A binder for this site on an archaeal protein phosphatase has to solve two chemical problems at once. The largely helical surface offers nonpolar side chains to cover, but they lie among acidic and basic groups that are costly to take out of water without a suitable partner.

Target sequence: MDEVAEGLFVGTVDDAGATERLYERGITTIVSVIRGAPAGGYPADVTVVTVPMLDGPQNDLERFEQAVSHVLSVLQTDESLLVHCSAGASRSPAVAATALALADDIGLEAAVDQLVTRRSAVDPHEALIRQAARVYTM

Starting minibinder: PLSRRERLRRRILPDYIDVLFEEIQGDGDDAGFSFSFAGRTFSFSPRNNPESLEELQEFMQEEFERAERRGEPPGNVYREVMRRIRREKRRARQ

This is the structural model for those sequences.
């Protein structure tokens, strides 16, 4: 998992089950944008919010907005969170970039650039970028 | 070949313009409205707007480039223009 902004981590489903790593990074909240869970389950002492999303044009915009709202809500605190999907490359980066842009009052393109710089796997589906542009102005 | 960063950037700016157009064309039952930005005024009717949309597209492309030359995020321009469009649409309904 990679820290893409202060207190904001993006990673894989396996990262979400890495109890020692989550503890070492002070992560207290996990936002999952997939239906599945890590192989050993989520750690017992972490708050988990699940908003399942599809990686493509069939994703419900309301699901994207809900995921962003949860991430943004945690970013307004002093807590740290992990946003994850399966590979940490598309769904969770799109959500994290949108929340970051809103939290820091920067351009969505600037937030995406920051994520790519800090996590080389970031390559969101075009349909999710379009949803991000819609949510970014809400 | 374009880097990943450049490919993503090339996707986002056109998406901003497409989302602006979706908002302008909206419900299709709205009254016409006008908004101003950076000394330009754009007017839209409830129905046929192809010339006004083309003018806005060219303007937005120029404003994104201007923002970049100043070291400012194009996203800030997009958000402010969208905010003004939404405000004027609400006023036109009252």

Every structure and outcome here comes from computation, and nothing has been measured. The binder has 94 residues, so any residue numbered above 100 belongs to the target.

At the start, binder helix 1 lays Leu8 and Ile12 against Val112, sets Tyr16 among Leu108, Ala133 and Tyr136, and points acidic side chains toward Arg130 and Arg134. Helix 3 runs from the target's Glu109 to Thr137. Each step below mutates the current lead, the best design so far.

D15E, F21L and N76D on the binder: predicted binding is up against the starting design. In helix 1, Asp15 only rests against Arg130, whereas the longer Glu15 forms a salt bridge with it and reaches Ile129. That reach plausibly outweighs its closeness to the acidic Glu126, although three simultaneous mutations leave the credit uncertain. Position 21 stays off the interface and position 76 at its fringe. All three are carried forward.

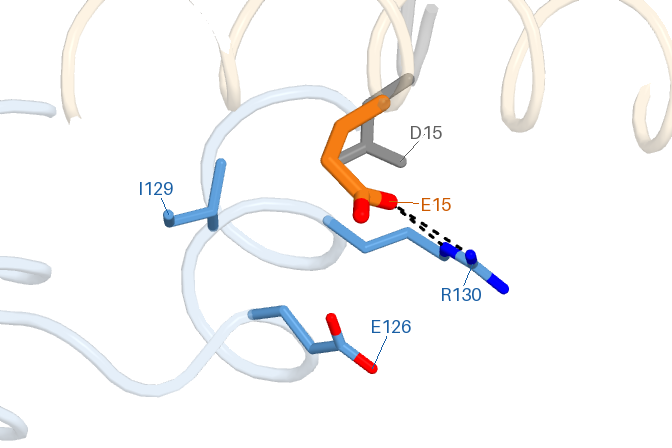
D15E beside Glu126, Ile129 and Arg130, with the old side chain gray, the new one orange and target residues blue. In every panel, a dashed line is a polar contact in that particular model; the discussion ignores those that don't recur across predictions.

The R4H and E22K substitutions reduce predicted affinity for the target. Arg4 hydrogen-bonds to the backbone of Ser120, Ala121 and Val122; His4 keeps only the Val122 bond and leans on Asp123. Farther along helix 1, Lys22 puts a positive charge where Glu22 paired with Arg130 and Arg134, probably turning attraction into repulsion. The lead stands.

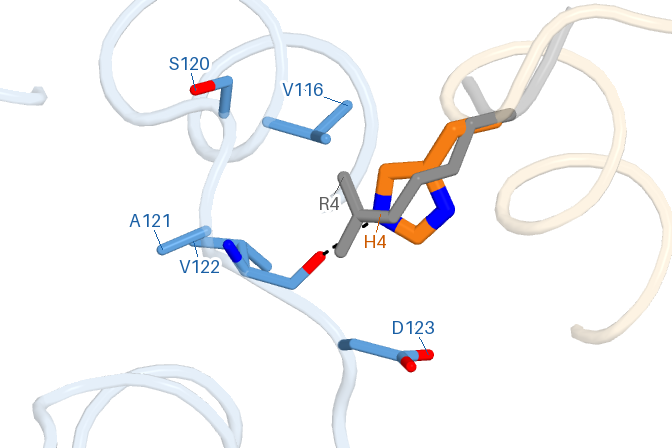
R4H near the target's Val116 and Ser120 through Asp123.

Our model suggests that V19H, P73R and R86I greatly hinder recognition of the target. His19 retains the valine's contact with Arg134 and adds Thr137, and the loop residue Arg73 meets Ile106. In helix 3, however, Ile86 gives up the arginine's hydrogen bonds to Thr137, while Tyr78 no longer nestles against Ala133. New contacts need not repay lost ones, and the set is dropped.

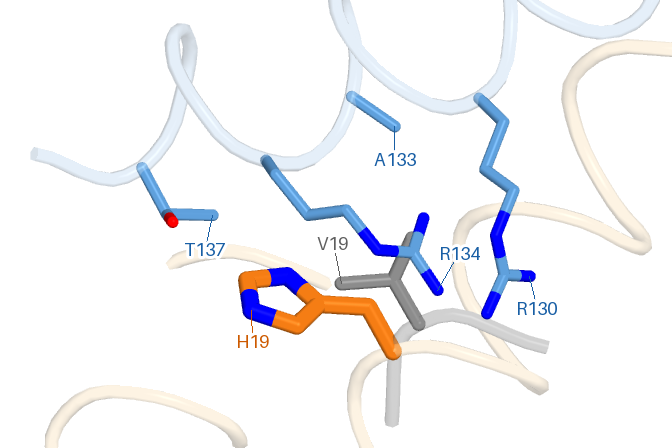
V19H with the target's Arg130, Ala133, Arg134 and Thr137.

I12Y and E22W on the binder: predicted binding is sharply down against the current lead. The complex cannot be placed reliably, so only the old contacts offer clues. Ile12 fits among Leu108, Glu109, Val112 and Ile129, where tyrosine may be too bulky, and tryptophan cannot replace the charge of Glu22. Neither mutation is kept.

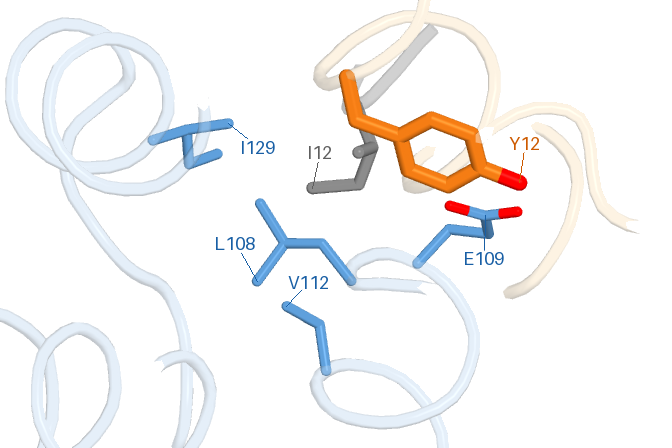
I12Y among the target's Leu108, Glu109, Val112 and Ile129.

The R4V and D76L substitutions greatly reduce modelled affinity. Again, no trustworthy arrangement emerges. A valine side chain cannot donate the hydrogen bonds that Arg4 gives the target's backbone, which seems a likelier cause than losing the faint contact between Asp76 and Tyr136. The lead is unchanged.

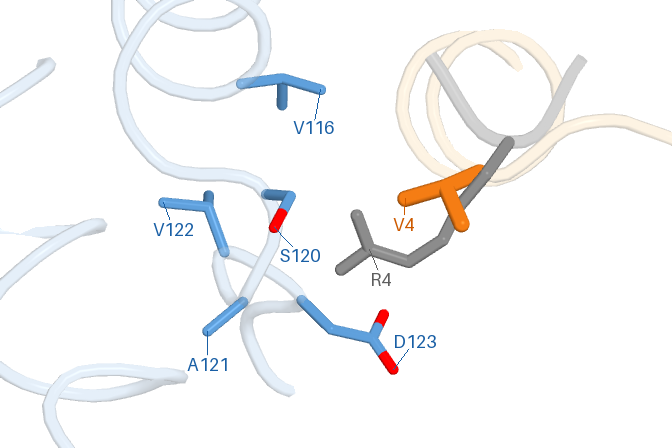
R4V near the target's Ser120, Ala121 and Val122.

Our model suggests that R4M, Y16L and D18Q strongly hinder recognition. Tyr16 combines ring packing with hydrogen bonds to Glu109 and the backbone of Leu108 and Glu109; leucine retains only contact with Ala133. Met4 trades backbone hydrogen bonds for contact with Val116, and Gln18 loses the salt bridge to Arg130. With polar interactions lost at each position, the blame cannot be divided, and all three are discarded.

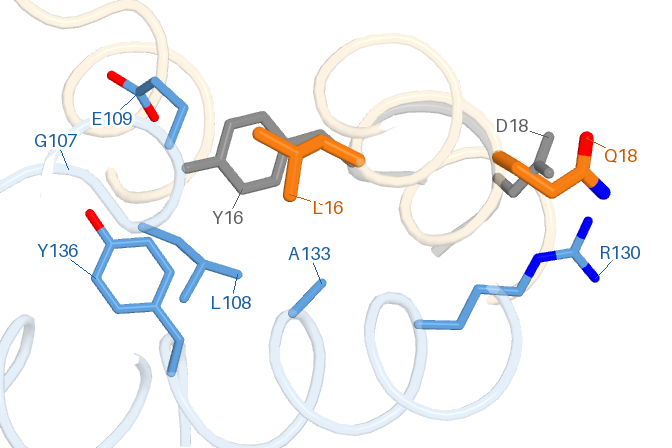
Y16L and D18Q with the target's Leu108, Glu109, Arg130, Ala133 and Tyr136.

D18L and G75F on the binder: computed binding is down against the current lead. Leu18 cannot pair with Arg130. In helix 3, Phe75 keeps the glycine's backbone hydrogen bond to Glu109 and adds contacts with Gly107 and Tyr136, but Tyr16 loses its hold on Tyr136 and the Glu109 backbone. The new ring may be crowding Tyr16. The pair is set aside.

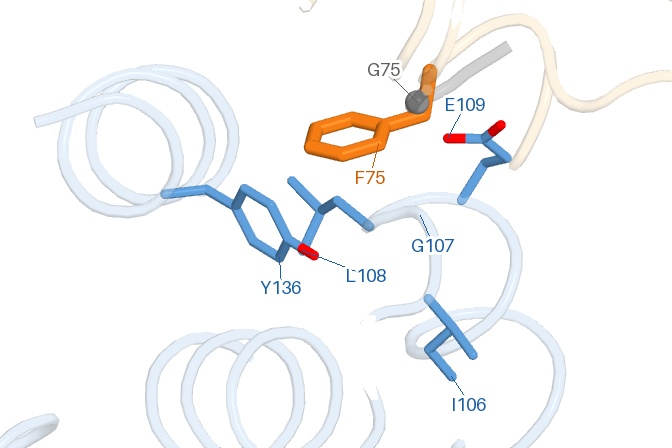
G75F beside the target's Gly107, Glu109 and Tyr136.

The L13F and D76I substitutions enhance predicted affinity. Leu13 has no lasting contact with the target, while the larger Phe13 lies against Glu109, perhaps extending the surface that helix 1 covers. Ile76 only grazes Asp105 and Tyr136. Elsewhere, Arg79 gains contact with Thr137, but both it and Tyr16 lose interactions with Tyr136, so the contacts explain the gain only partly. Both mutations join the lead.

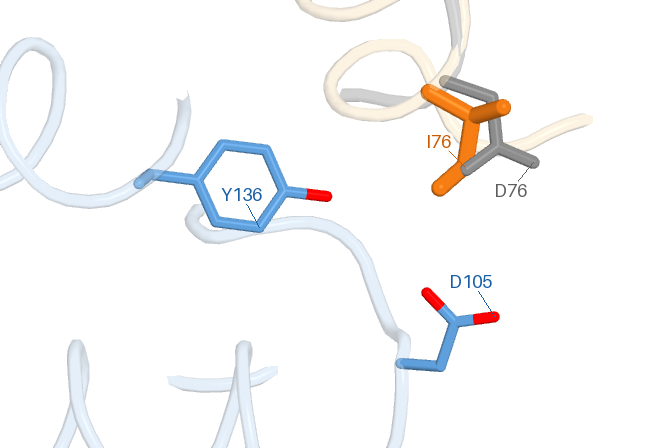
D76I near the target's Asp105 and Tyr136.

Our model suggests that L8Q, Y78R and R86H severely hinder recognition. No dependable complex is predicted. In the lead, Tyr78 of helix 3 spreads its ring over Ala133, Tyr136 and Thr137 and hydrogen-bonds to the Ala133 backbone, a fit that flexible, charged arginine may not reproduce. The contacts of Leu8 with Val116 and Arg86 with Thr137 are also at stake. None of the three is retained.

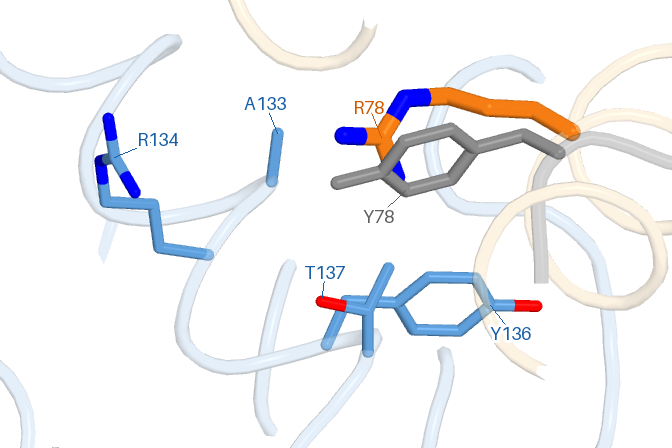
Y78R with the target's Ala133, Arg134, Tyr136 and Thr137.

E15R, Y16T and M82L on the binder: expected binding falls far below that of the current lead. Arg15 switches salt-bridge partners from Arg130 to Glu126, and Leu82 touches Thr137 as methionine did. The short Thr16 scarcely reaches Ala133 and loses the tyrosine's hydrogen bonds, making it the likeliest cause. The lead stays.

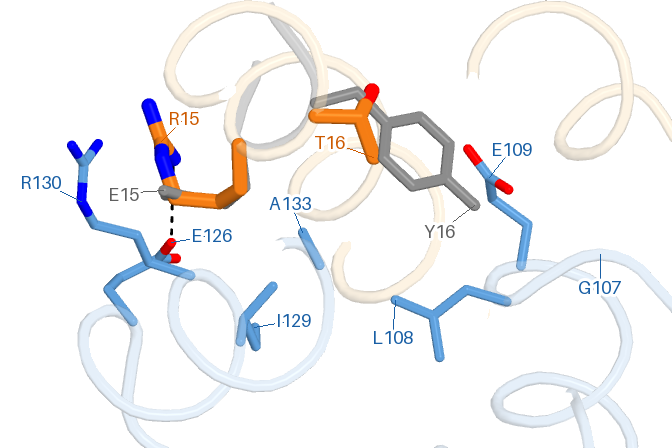
E15R and Y16T with the target's Leu108, Glu109, Glu126, Arg130 and Ala133.

The R5Y and R86H substitutions are roughly neutral for predicted affinity. Tyr5 gives up the arginine's salt bridge to Asp113 and contact with Val116, while His86 loses the hydrogen bond to the Thr137 backbone. These interactions therefore look dispensable, perhaps because water readily replaces polar partners at the edge of an interface. With no gain, neither mutation is adopted.

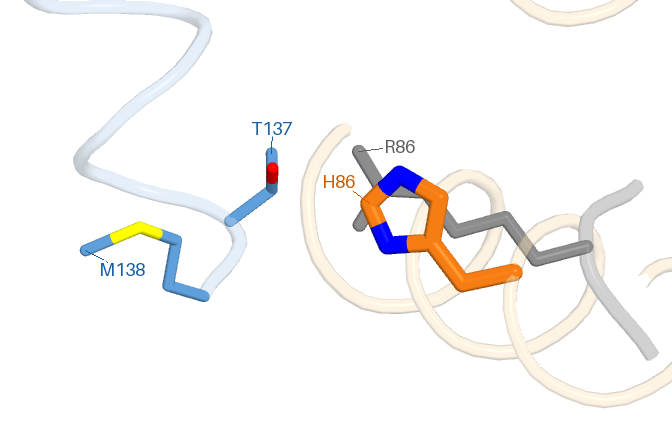
R86H beside the target's Thr137 and Met138.

Our model suggests that R9H and R79M greatly hinder recognition. Unlike Arg9, His9 engages the target, touching Glu109 and hydrogen-bonding to Asp113. In helix 3, Met79 stays against Tyr136 but loses the arginine's salt bridge to Asp105 and contact with Thr137. The missing charge pair is a plausible cause, although this step does not isolate it. Both are dropped.

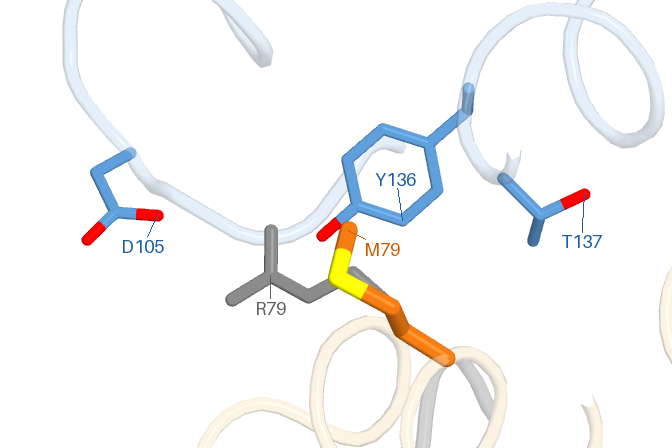
R79M with the target's Asp105, Tyr136 and Thr137.

F13Q, Q61R and G75V on the binder: predicted binding is steeply down against the current lead. Gln13 largely lets go of Glu109, and position 61, in helix 2, stays clear of the target. Val75 meets Gly107 and Tyr136 but loses the backbone hydrogen bond to Glu109, while Tyr16 loses its bonds to the target's backbone. Again, bulk at position 75 seems to disturb the tyrosine. The lead holds.

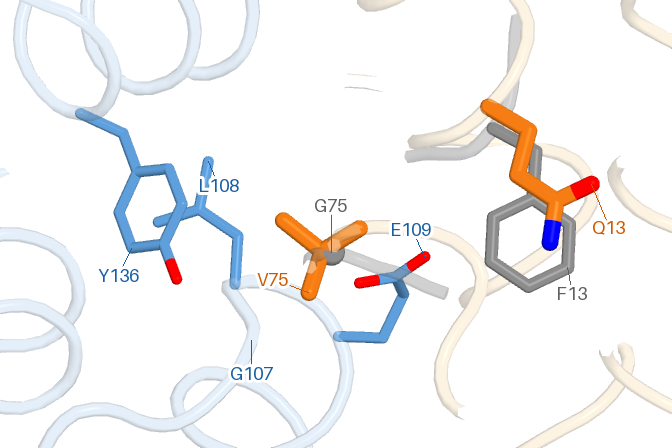
G75V and F13Q near the target's Gly107, Leu108, Glu109 and Tyr136.

The E15D, G75V and I76N substitutions reduce computed affinity. Asp15 still pairs with Arg130, so that bridge does not strictly need glutamate, but it loses Ile129. Asn76 makes no stable contact. Val75 keeps its backbone hydrogen bond this time, yet Tyr16 loses packing against Leu108, and Arg11 releases Asp123 and Pro124. The cost may be spread over these shifts, and nothing is carried forward.

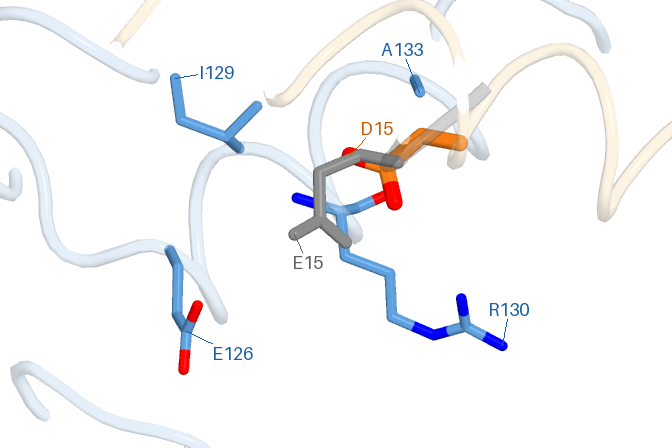
E15D with the target's Glu126, Ile129, Arg130 and Ala133.

Our model suggests that L8R, D18A and I76D enhance recognition. Arg8 exchanges the leucine's contact with Val116 for a salt bridge to Asp113 and packing against Glu109. The binder's Arg4 and Arg7 also engage Asp113, suggesting that this acidic patch suits a cluster of positive charges. Ala18 still touches Arg130 without a salt bridge, and Asp76 remains peripheral. All three enter the lead.

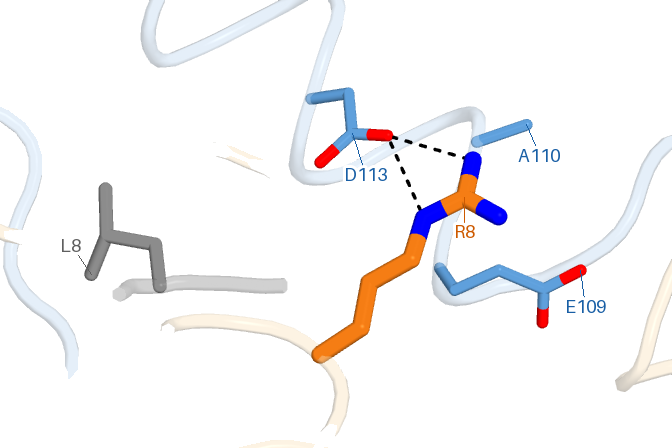
L8R near the target's Glu109, Ala110 and Asp113, with the old binder laid onto the new pose.

Y16W, M82E and R86W on the binder: modelled binding drops far below that of the current lead. The prediction gives no reliable placement. Tryptophan is larger than Tyr16 and lacks its hydroxyl, so it may fit poorly beside Leu108 and Glu109. Glu82 introduces charge where methionine lay against Thr137, and Trp86 replaces an arginine bonded to that residue's backbone. The set is discarded.

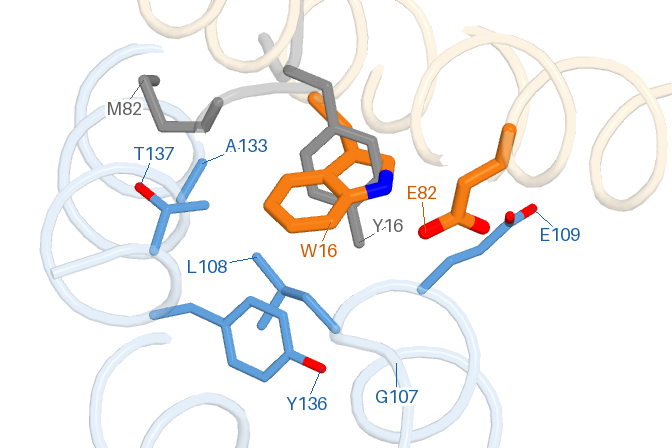
Y16W and M82E with the target's Leu108, Glu109, Ala133, Tyr136 and Thr137.

The best design is therefore the lead from step 15, which carries L8R, L13F, D15E, D18A, F21L and N76D and is predicted to bind far better than the start.

Final sequence: PLSRRERRRRRIFPEYIAVLLEEIQGDGDDAGFSFSFAGRTFSFSPRNNPESLEELQEFMQEEFERAERRGEPPGDVYREVMRRIRREKRRARQ

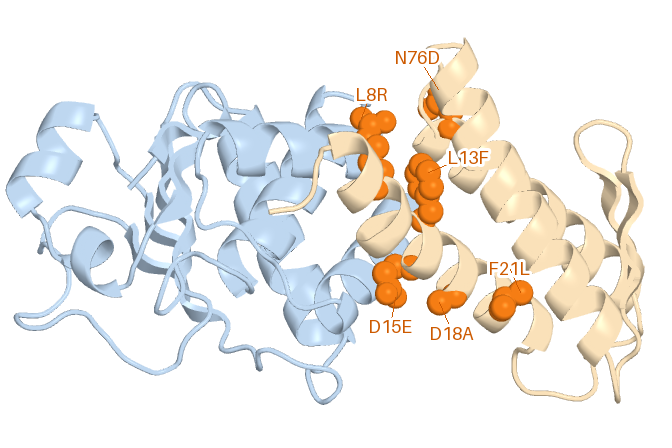
The whole final complex, with the target pale blue, the binder pale orange and side chains that differ from the start as orange spheres.

The predictions favor a closely fitted core flanked by complementary charges, although grouped mutations make each position's role an inference. The binder's core uses a branched aliphatic side chain at 12, tyrosines at 16 and 78 that both pack and hydrogen-bond, and glycine at 75 to leave room. Around it, the favored pattern is acidic residues at 15 and 22 facing the target's Arg130 and Arg134, arginines at 4, 7 and 8 around Asp113, and arginine at 79 opposite Asp105. Phenylalanine at 13 may help, while positions 5, 18, 76 and 86 appear more forgiving. The predictions argue against replacing either tyrosine, adding bulk at 12 or 75, reversing the charge at 15 or 22, and removing the arginine at 4 or 79.